The target is prefoldin subunit beta from Archaea, in a sequence that may be a single domain of the protein.

Target sequence: MDVNSTTAKKIQELQVLEQNLQSLFAQKQSVQVELNEVKNALDELKKSGEEVYKIISGLMIKSSRESLIKEMEEKNKLFELRISSIEKQENIIDKRASEFRQEITSSLDKSNKKE
Starting binder: SPKRPKLIIMPVPESDPEEARELLSRIREFAESRGARVVVLTGPGDESDEEVIELLERFLEKLKELLEQ

Backbone model:
């Protein structure tokens, strides 16, 4: 196989990896929004008095401040784990993309030396 | 001691059309004008845009009842 055909396939594979990274970044940003909302809820719950309400099926129900704090702490942990998982996936794909970039650069440098 | 604002936790389906965002803004403004806080939690849901808007309109009505005295 010639170098230009192999390099073109590597460039196509790199484009797929970069699309996957963009998708993972979007997923991480969405989860970060949810995490920020939970952190804000915890902050407001710690400052609130006893009049705390939760909407359930379109009804406003007076709720236990302590129970909601515990629920929000559990959500916070789950969202942090989701973000950590996405970041591990990003690291794997980013490493592979970096390897393809090095291979492409090396192939182009060898082609230029031959002329 | 001074009365702390009422805190209201509102789950909202993840799909959020532009009209629903405007309605949420109005809900927050009304609550704040009456000394309450609304905290939104985005959650999963299959609700249509129309169903989300109806939910938010019902919530605004209930909020007015709670905060009118």
């Amino acid at each position: 196989m010639d170098v230009n055909s192999t390099t073109a396939k590597k460039i196509q594979e790199l484009q797929v990896l970069e699309q996957n990274l963009q998708s993972l970044f979007a997923q991480k940003q969405s989860v970060q929004v949810e995490l920020n909302e939970v952190k804000n809820a915890l902050d407001e719950l710690k400052k609130s008095g006893e009049e705390v309400y939760k909407i359930i099926s379109g009804l406003m129900i007076k709720s236990s401040r302590e129970s909601l704090i515990k629920e929000m702490e559990e959500k916070n942990k789950l969202f942090e784990l989701r973000i950590s998982s996405i970041e591990k996936q990003e690291n794997i794909i980013d490493k592979r993309a970096s390897e393809f970039r090095q291979e492409i650069t090396s192939s182009l440098d060898k082609s230029n030396k031959k002329e | 001691s001074p009365k702390r604002p009422k805190l209201i936790i509102m789950p909202v389906p993840e799909s959020d059309p532009e009209e629903a965002r405007e309605l949420l803004s109005r809900i927050r403004e009304f609550a704040e004008s009456r000394g309450a806080r609304v905290v939104v939690l985005t959650g999963p849901g299959d609700e249509s845009d129309e169903e989300v808007i109806e939910l938010l309109e019902r919530f605004l009505e209930k909020l007015k009842e709670l905060l009118e005295q």

Everything below is computed, not measured: a structure prediction model supplies the poses, and each reported effect rests on how it scores the interface.

For the V39→M + T42→Y variant of the starting binder, indicate the direction of any change in binding to the target.

Prediction: Downward; binding deteriorates, and the starting binder remains the running best. V39, on the binder's second strand, packs against target A41 and E44. T42, in the loop that follows, hydrogen-bonds to target E37 through both its backbone and its side chain. With M39 and Y42 the model settles on no trustworthy pose, so the new contacts can't be read. Both new side chains are larger, and perhaps one or both fit poorly; the step can't say which.

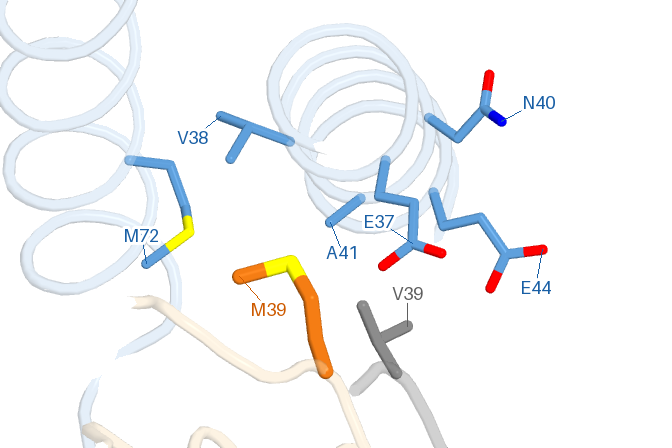
Close-up of V39→M, with the old side chain gray, the new one orange and target residues E37, V38, N40, A41, E44 and M72 blue. Only one of the repeated predictions is pictured each time, with dashes for its possible hydrogen bonds; the text follows the consensus of the predictions, so the two can differ.

What would you expect if E14→R + L24→I were applied to the binder and then tested against the target?

Prediction: Expect stronger binding, probably; this variant becomes the running best. E14 sits in a binder loop and only just reaches target S30. R14 instead forms a salt bridge with target E34. A likely reason for the gain is charge: an acidic side chain near an acidic target residue gives way to a basic one. Residue 24, on the first helix, has no steady target contact before or after, so its share is unknown.

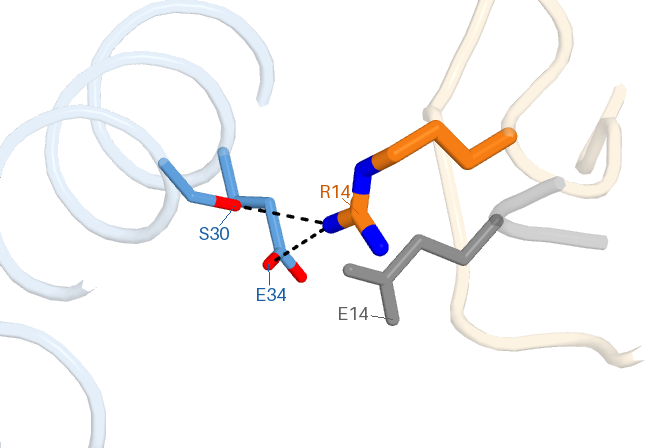
Close-up of E14→R, with target residues S30 and E34.

Estimate whether P11→E + F59→Y improves, impairs or maintains binding.

Prediction: Likely improves, and both substitutions are carried forward. P11, at the end of the binder's first strand, packs on target I55; E11 forms a backbone-to-backbone hydrogen bond with I55 and packs on I56. On the second helix, F59 packs on I55. Y59 keeps that contact, adds G58, and its side chain hydrogen-bonds to the backbone of S57. Tyrosine probably suits this spot because it is aromatic and polar at once, though the two substitutions aren't separated here.

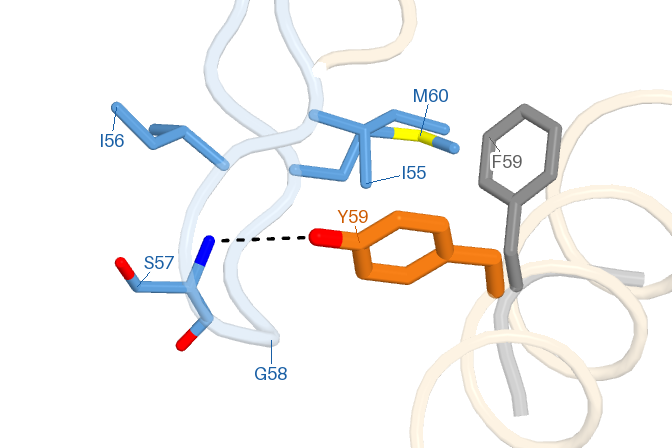
Close-up of F59→Y, with target residues I55, I56, S57, G58 and M60.

If it isn't too much trouble, could you let me know whether L7→R + R14→S is likely to hurt the interaction with the target?

Prediction: Yes, it likely hurts it badly, so the running best stands. L7, on the first strand, packs on target E44, L45, S48 and V52 and shares backbone hydrogen bonds with E51 and Y53. R7 gains a salt bridge with E44 but loses L45, V52 and the bond with E51. S14 gives up the salt bridge with E34. One inference is that a new charge pair doesn't repay the lost greasy packing, but the loss at 14 may contribute.

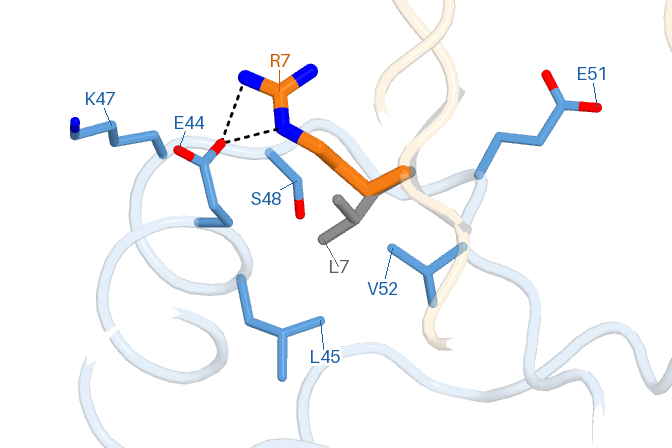
Close-up of L7→R, with target residues E44, L45, K47, S48, E51 and V52.

Would the L7→W + L66→M variant be preferred over the running best for engaging the target?

Prediction: No, the running best binds far better and is kept. L7 has the strand contacts just described, while L66, on the second helix, packs on target Y53 and M60. With W7 and M66 no reliable pose emerges, so there are no new contacts to compare. Tryptophan is much bulkier than leucine and may not fit, but the fault could also lie with M66.

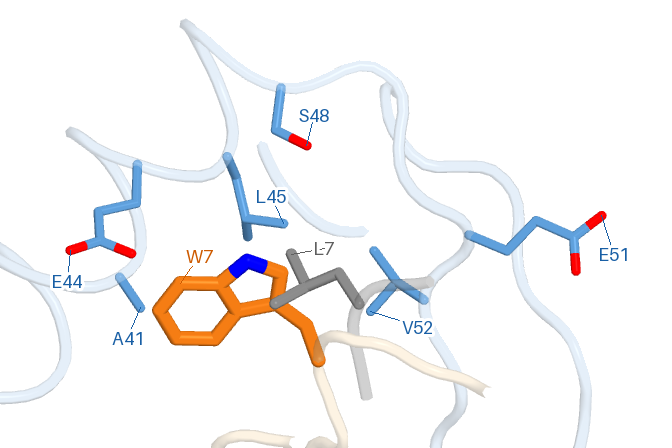
Close-up of L7→W, with target residues A41, E44, L45, S48, E51 and V52.

Is the I9→T + R37→Q variant a weaker or stronger partner for the target?

Prediction: Weaker, it appears, and it is set aside. I9, on the first strand, packs on target L45 and pairs backbone to backbone with Y53 and I55. T9 keeps the pairing but swaps L45 for L68. R37, on the second strand, has a salt bridge with target E44; Q37 hardly reaches that residue. Losing this charge pair is a plausible cause, though T9, smaller and more polar, may share the blame.

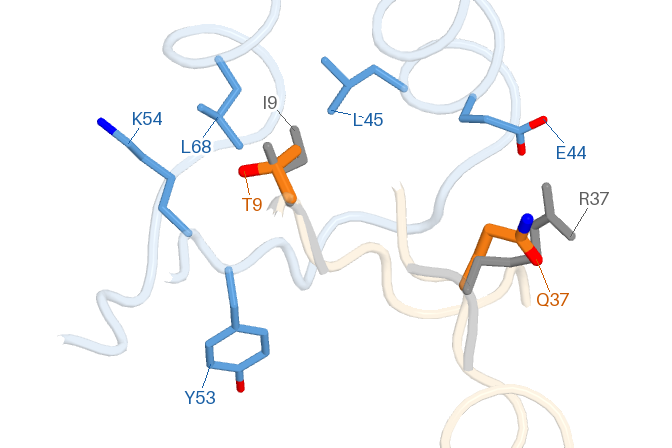
Close-up of I9→T and R37→Q, with target residues E44, L45, Y53, K54 and L68.

For the M10→W + Y59→M variant, indicate the direction of any change in binding to the target.

Prediction: Downward; binding deteriorates, and the running best is unchanged. M10, on the first strand, makes only slight contact with target I55, and W10 packs on it properly. On the second helix, M59 still packs on I55 but loses G58 and the hydrogen bond to the backbone of S57. Methionine can't replace tyrosine's polar group, which may outweigh W10's extra contact.

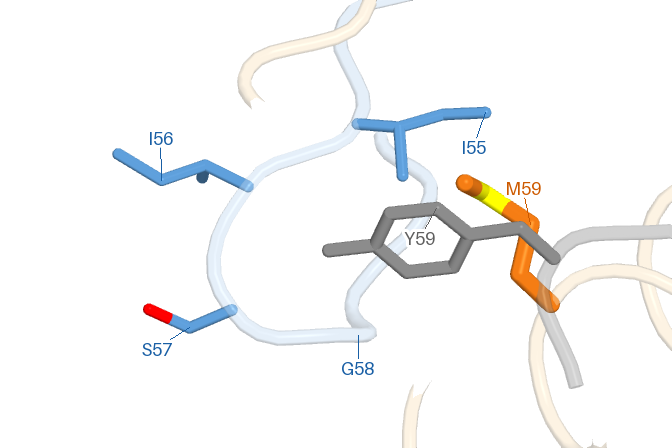
Close-up of Y59→M, with target residues I55, I56, S57 and G58.

What would you expect if L7→Q + L55→W were applied to the binder and then tested against the target?

Prediction: Expect much weaker binding, likely; the substitutions aren't kept. L7 packs among target E44, L45, S48 and V52, and L55, on the second helix, packs on S57. The model finds no dependable pose for Q7 and W55, so the failure can't be traced through contacts. A polar glutamine probably sits badly where leucine packs, but the large W55 is an equally open suspect.

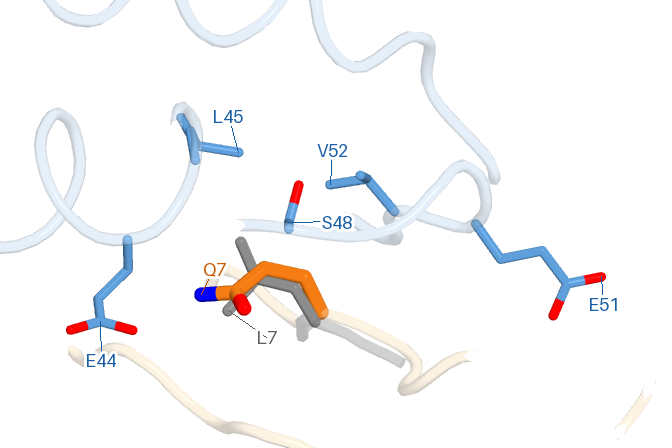
Close-up of L7→Q, with target residues E44, L45, S48, E51 and V52.

Estimate whether L7→A + L41→F improves, impairs or maintains binding.

Prediction: Likely impairs, so the running best stays. A7 retains the backbone bonds with target E51 and Y53 and the packing on V52, but no longer touches E44, L45 or S48. On the second strand, L41 packs on E37 and M72, and F41 adds V38 and A41. Alanine is probably too small to fill leucine's place, and F41's wider contact doesn't rescue the pair. The salt bridge between R14 and target E34 also disappears.

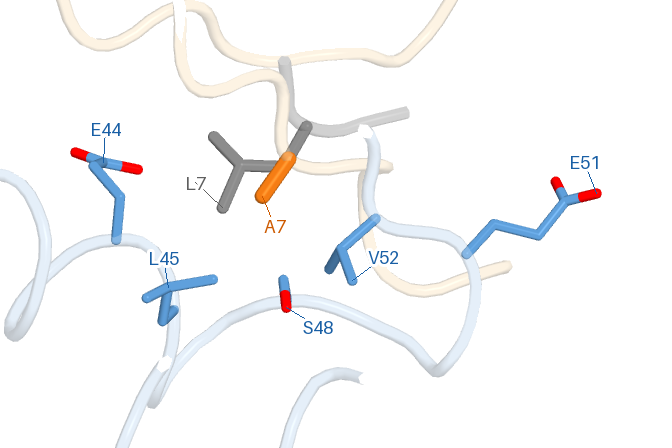
Close-up of L7→A, with target residues E44, L45, S48, E51 and V52.

If it isn't too much trouble, could you let me know whether I9→F + E11→M is likely to hurt the interaction with the target?

Prediction: No, the interaction probably stays about the same, and the running best is retained. F9 keeps its strand pairing with target Y53 and I55 and its packing on L45, then adds A41, K54, L68 and M72. M11 keeps E11's backbone bond with I55 and its packing on I56. The contacts don't explain why F9's broader reach brings no gain.

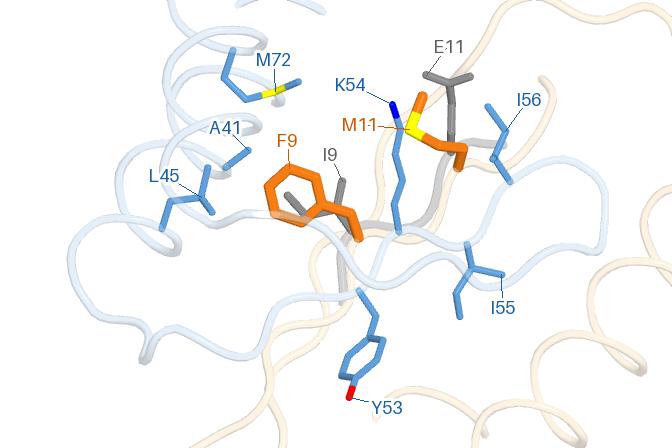
Close-up of I9→F and E11→M, with target residues A41, L45, Y53, K54, I55, I56 and M72.

Would the L7→W + I8→F variant be preferred over the running best for engaging the target?

Prediction: No, the running best binds far better. Here the pose can be read. W7 holds on to target E44, S48 and V52 but loses L45 and the backbone bond with E51. F8, its neighbor on the first strand, keeps Y53 and I55 and adds M60. Meanwhile binder L63, on the second helix, loses both I55 and M60. Added bulk may disturb the packing, though which residue is responsible stays open.

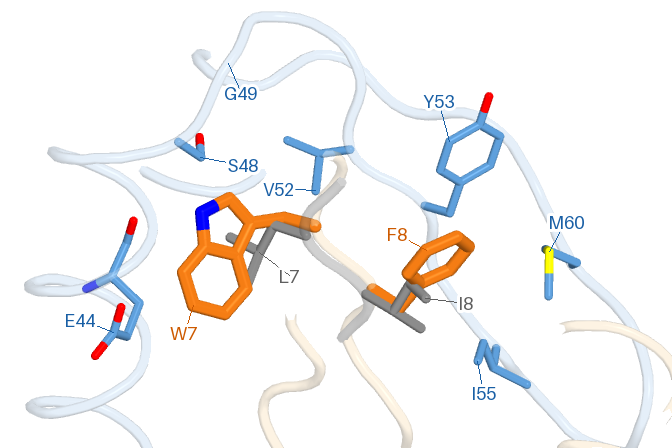
Close-up of L7→W and I8→F, with target residues E44, S48, G49, V52, Y53, I55 and M60.

Is the R37→K + K62→L variant a weaker or stronger partner for the target?

Prediction: Stronger, it appears, and it becomes the running best. K37 keeps the salt bridge with target E44 and also packs on it. On the second helix, K62 packs on M60, while L62 packs on both L59 and M60. Swapping a charged side chain for a greasy one beside two greasy target residues is a reasonable explanation, but K37 may help too.

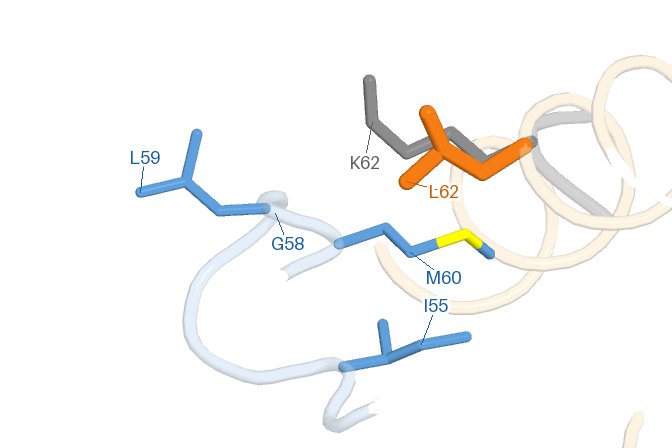
Close-up of K62→L, with target residues I55, G58, L59 and M60.

For the L55→F + L66→I variant, indicate the direction of any change in binding to the target.

Prediction: Downward; binding deteriorates, and neither substitution is kept. Both residues lie on the second helix. L55 only grazes target S57 and G58, and F55 has no steady contact at all. L66 packs on Y53 and M60; I66 keeps M60 alone. The lost packing on Y53 may matter most, but the pair isn't separated.

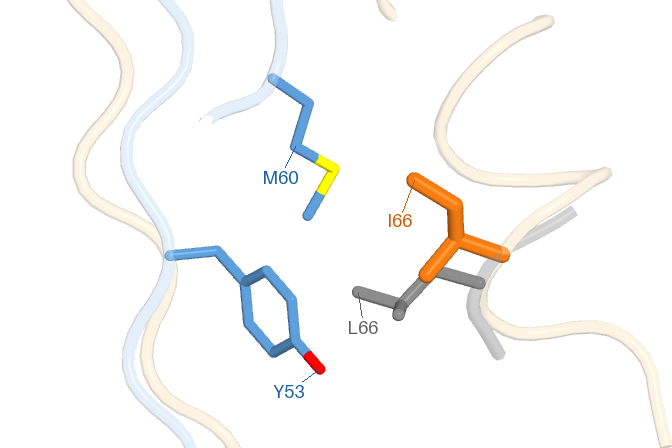
Close-up of L66→I, with target residues Y53 and M60.

What would you expect if K37→S + Y59→R were applied to the binder and then tested against the target?

Prediction: Expect far weaker binding, likely; the running best remains. S37 barely meets target E44, and the salt bridge is gone. R59 leaves I55, G58 and the backbone bonds to S57 and G58, packing on Q89 instead as the whole pose shifts. Serine has no charge to offer E44 and arginine is no aromatic stand-in for tyrosine, so either loss could contribute.

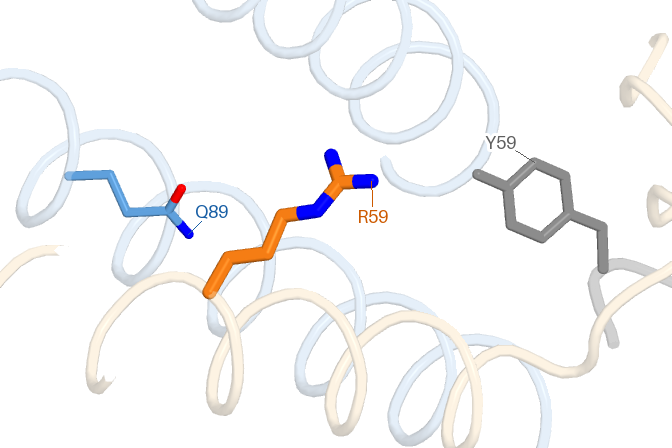
Close-up of Y59→R, with the old binder laid onto the new pose and target residue Q89.

Estimate whether G43→P + S48→T + E54→R improves, impairs or maintains binding.

Prediction: Likely improves, and all three substitutions join the running best. P43, in the loop after the second strand, lightly touches target E34, which G43 doesn't. Its loop neighbors T42 and P44 now pack on E37 and E34. Binder residues 48 and 54 have no steady target contact before or after. Proline is stiffer than glycine and may steady the loop, but the contacts explain little of the gain.

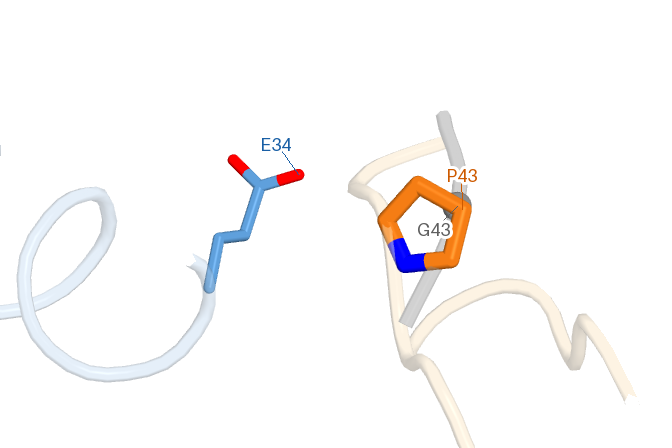
Close-up of G43→P, with target residue E34.

If it isn't too much trouble, could you let me know whether P5→S + A20→V + I53→V is likely to hurt the interaction with the target?

Prediction: No, the interaction probably stays about the same, so the running best is kept. P5, in the loop before the first strand, lightly touches target E51; S5 lightly touches G49, E50 and E51. Residues 20 and 53, both on helices, make no steady target contact in either version. Nearby, R4 trades packing on G49 for a salt bridge with E50. Such small changes at the edge fit a flat result.

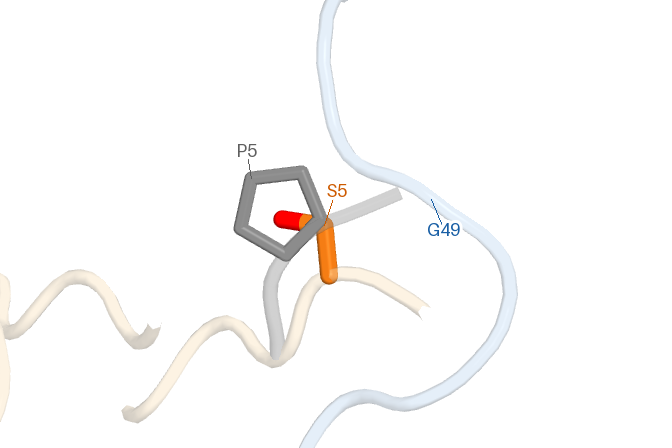
Close-up of P5→S, with target residue G49.

The overall best is therefore the design that gained G43→P + S48→T + E54→R, and it is predicted to bind far better than the starting binder.

Final binder: SPKRPKLIIMEVPRSDPEEARELISRIREFAESRGAKVVVLTPPGDETDEEVIRLLERYLELLKELLEQ

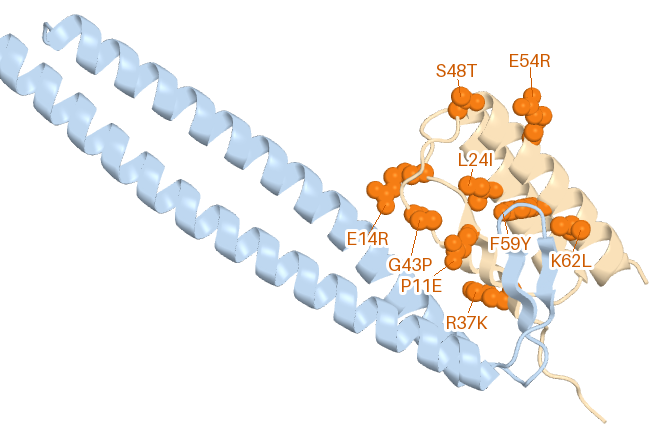
The whole final complex, with the target pale blue, the binder pale orange and the side chains that differ from the start shown as orange spheres.

What does this target want from a binder? The predictions favor a first strand that pairs with target E51, Y53 and I55, with a leucine at 7. Arginine, tryptophan, glutamine and alanine there all fare worse, though always alongside another substitution. Position 9 seems to accept isoleucine or phenylalanine; threonine is doubtful.

On the second helix, they favor tyrosine at 59, where methionine and arginine accompany losses, and leucines at 62 and 66 to pack against the greasy patch around Y53, L59 and M60. Even methionine or isoleucine at 66 appears in weaker variants.

The target's acidic residues invite basic partners. A lysine or arginine at 37 can pair with E44, while glutamine and serine lose that bond. Arginine at 14 looks better than glutamate, although in the final model it hydrogen-bonds to S30 rather than pairing with E34.

What to avoid, then, is trading leucine 7 for charge, polarity, bulk or a stub, and stripping the positive charge from 37. More contact alone is no guarantee, as F9 shows. Because nearly every step combines substitutions, these are leanings rather than proofs.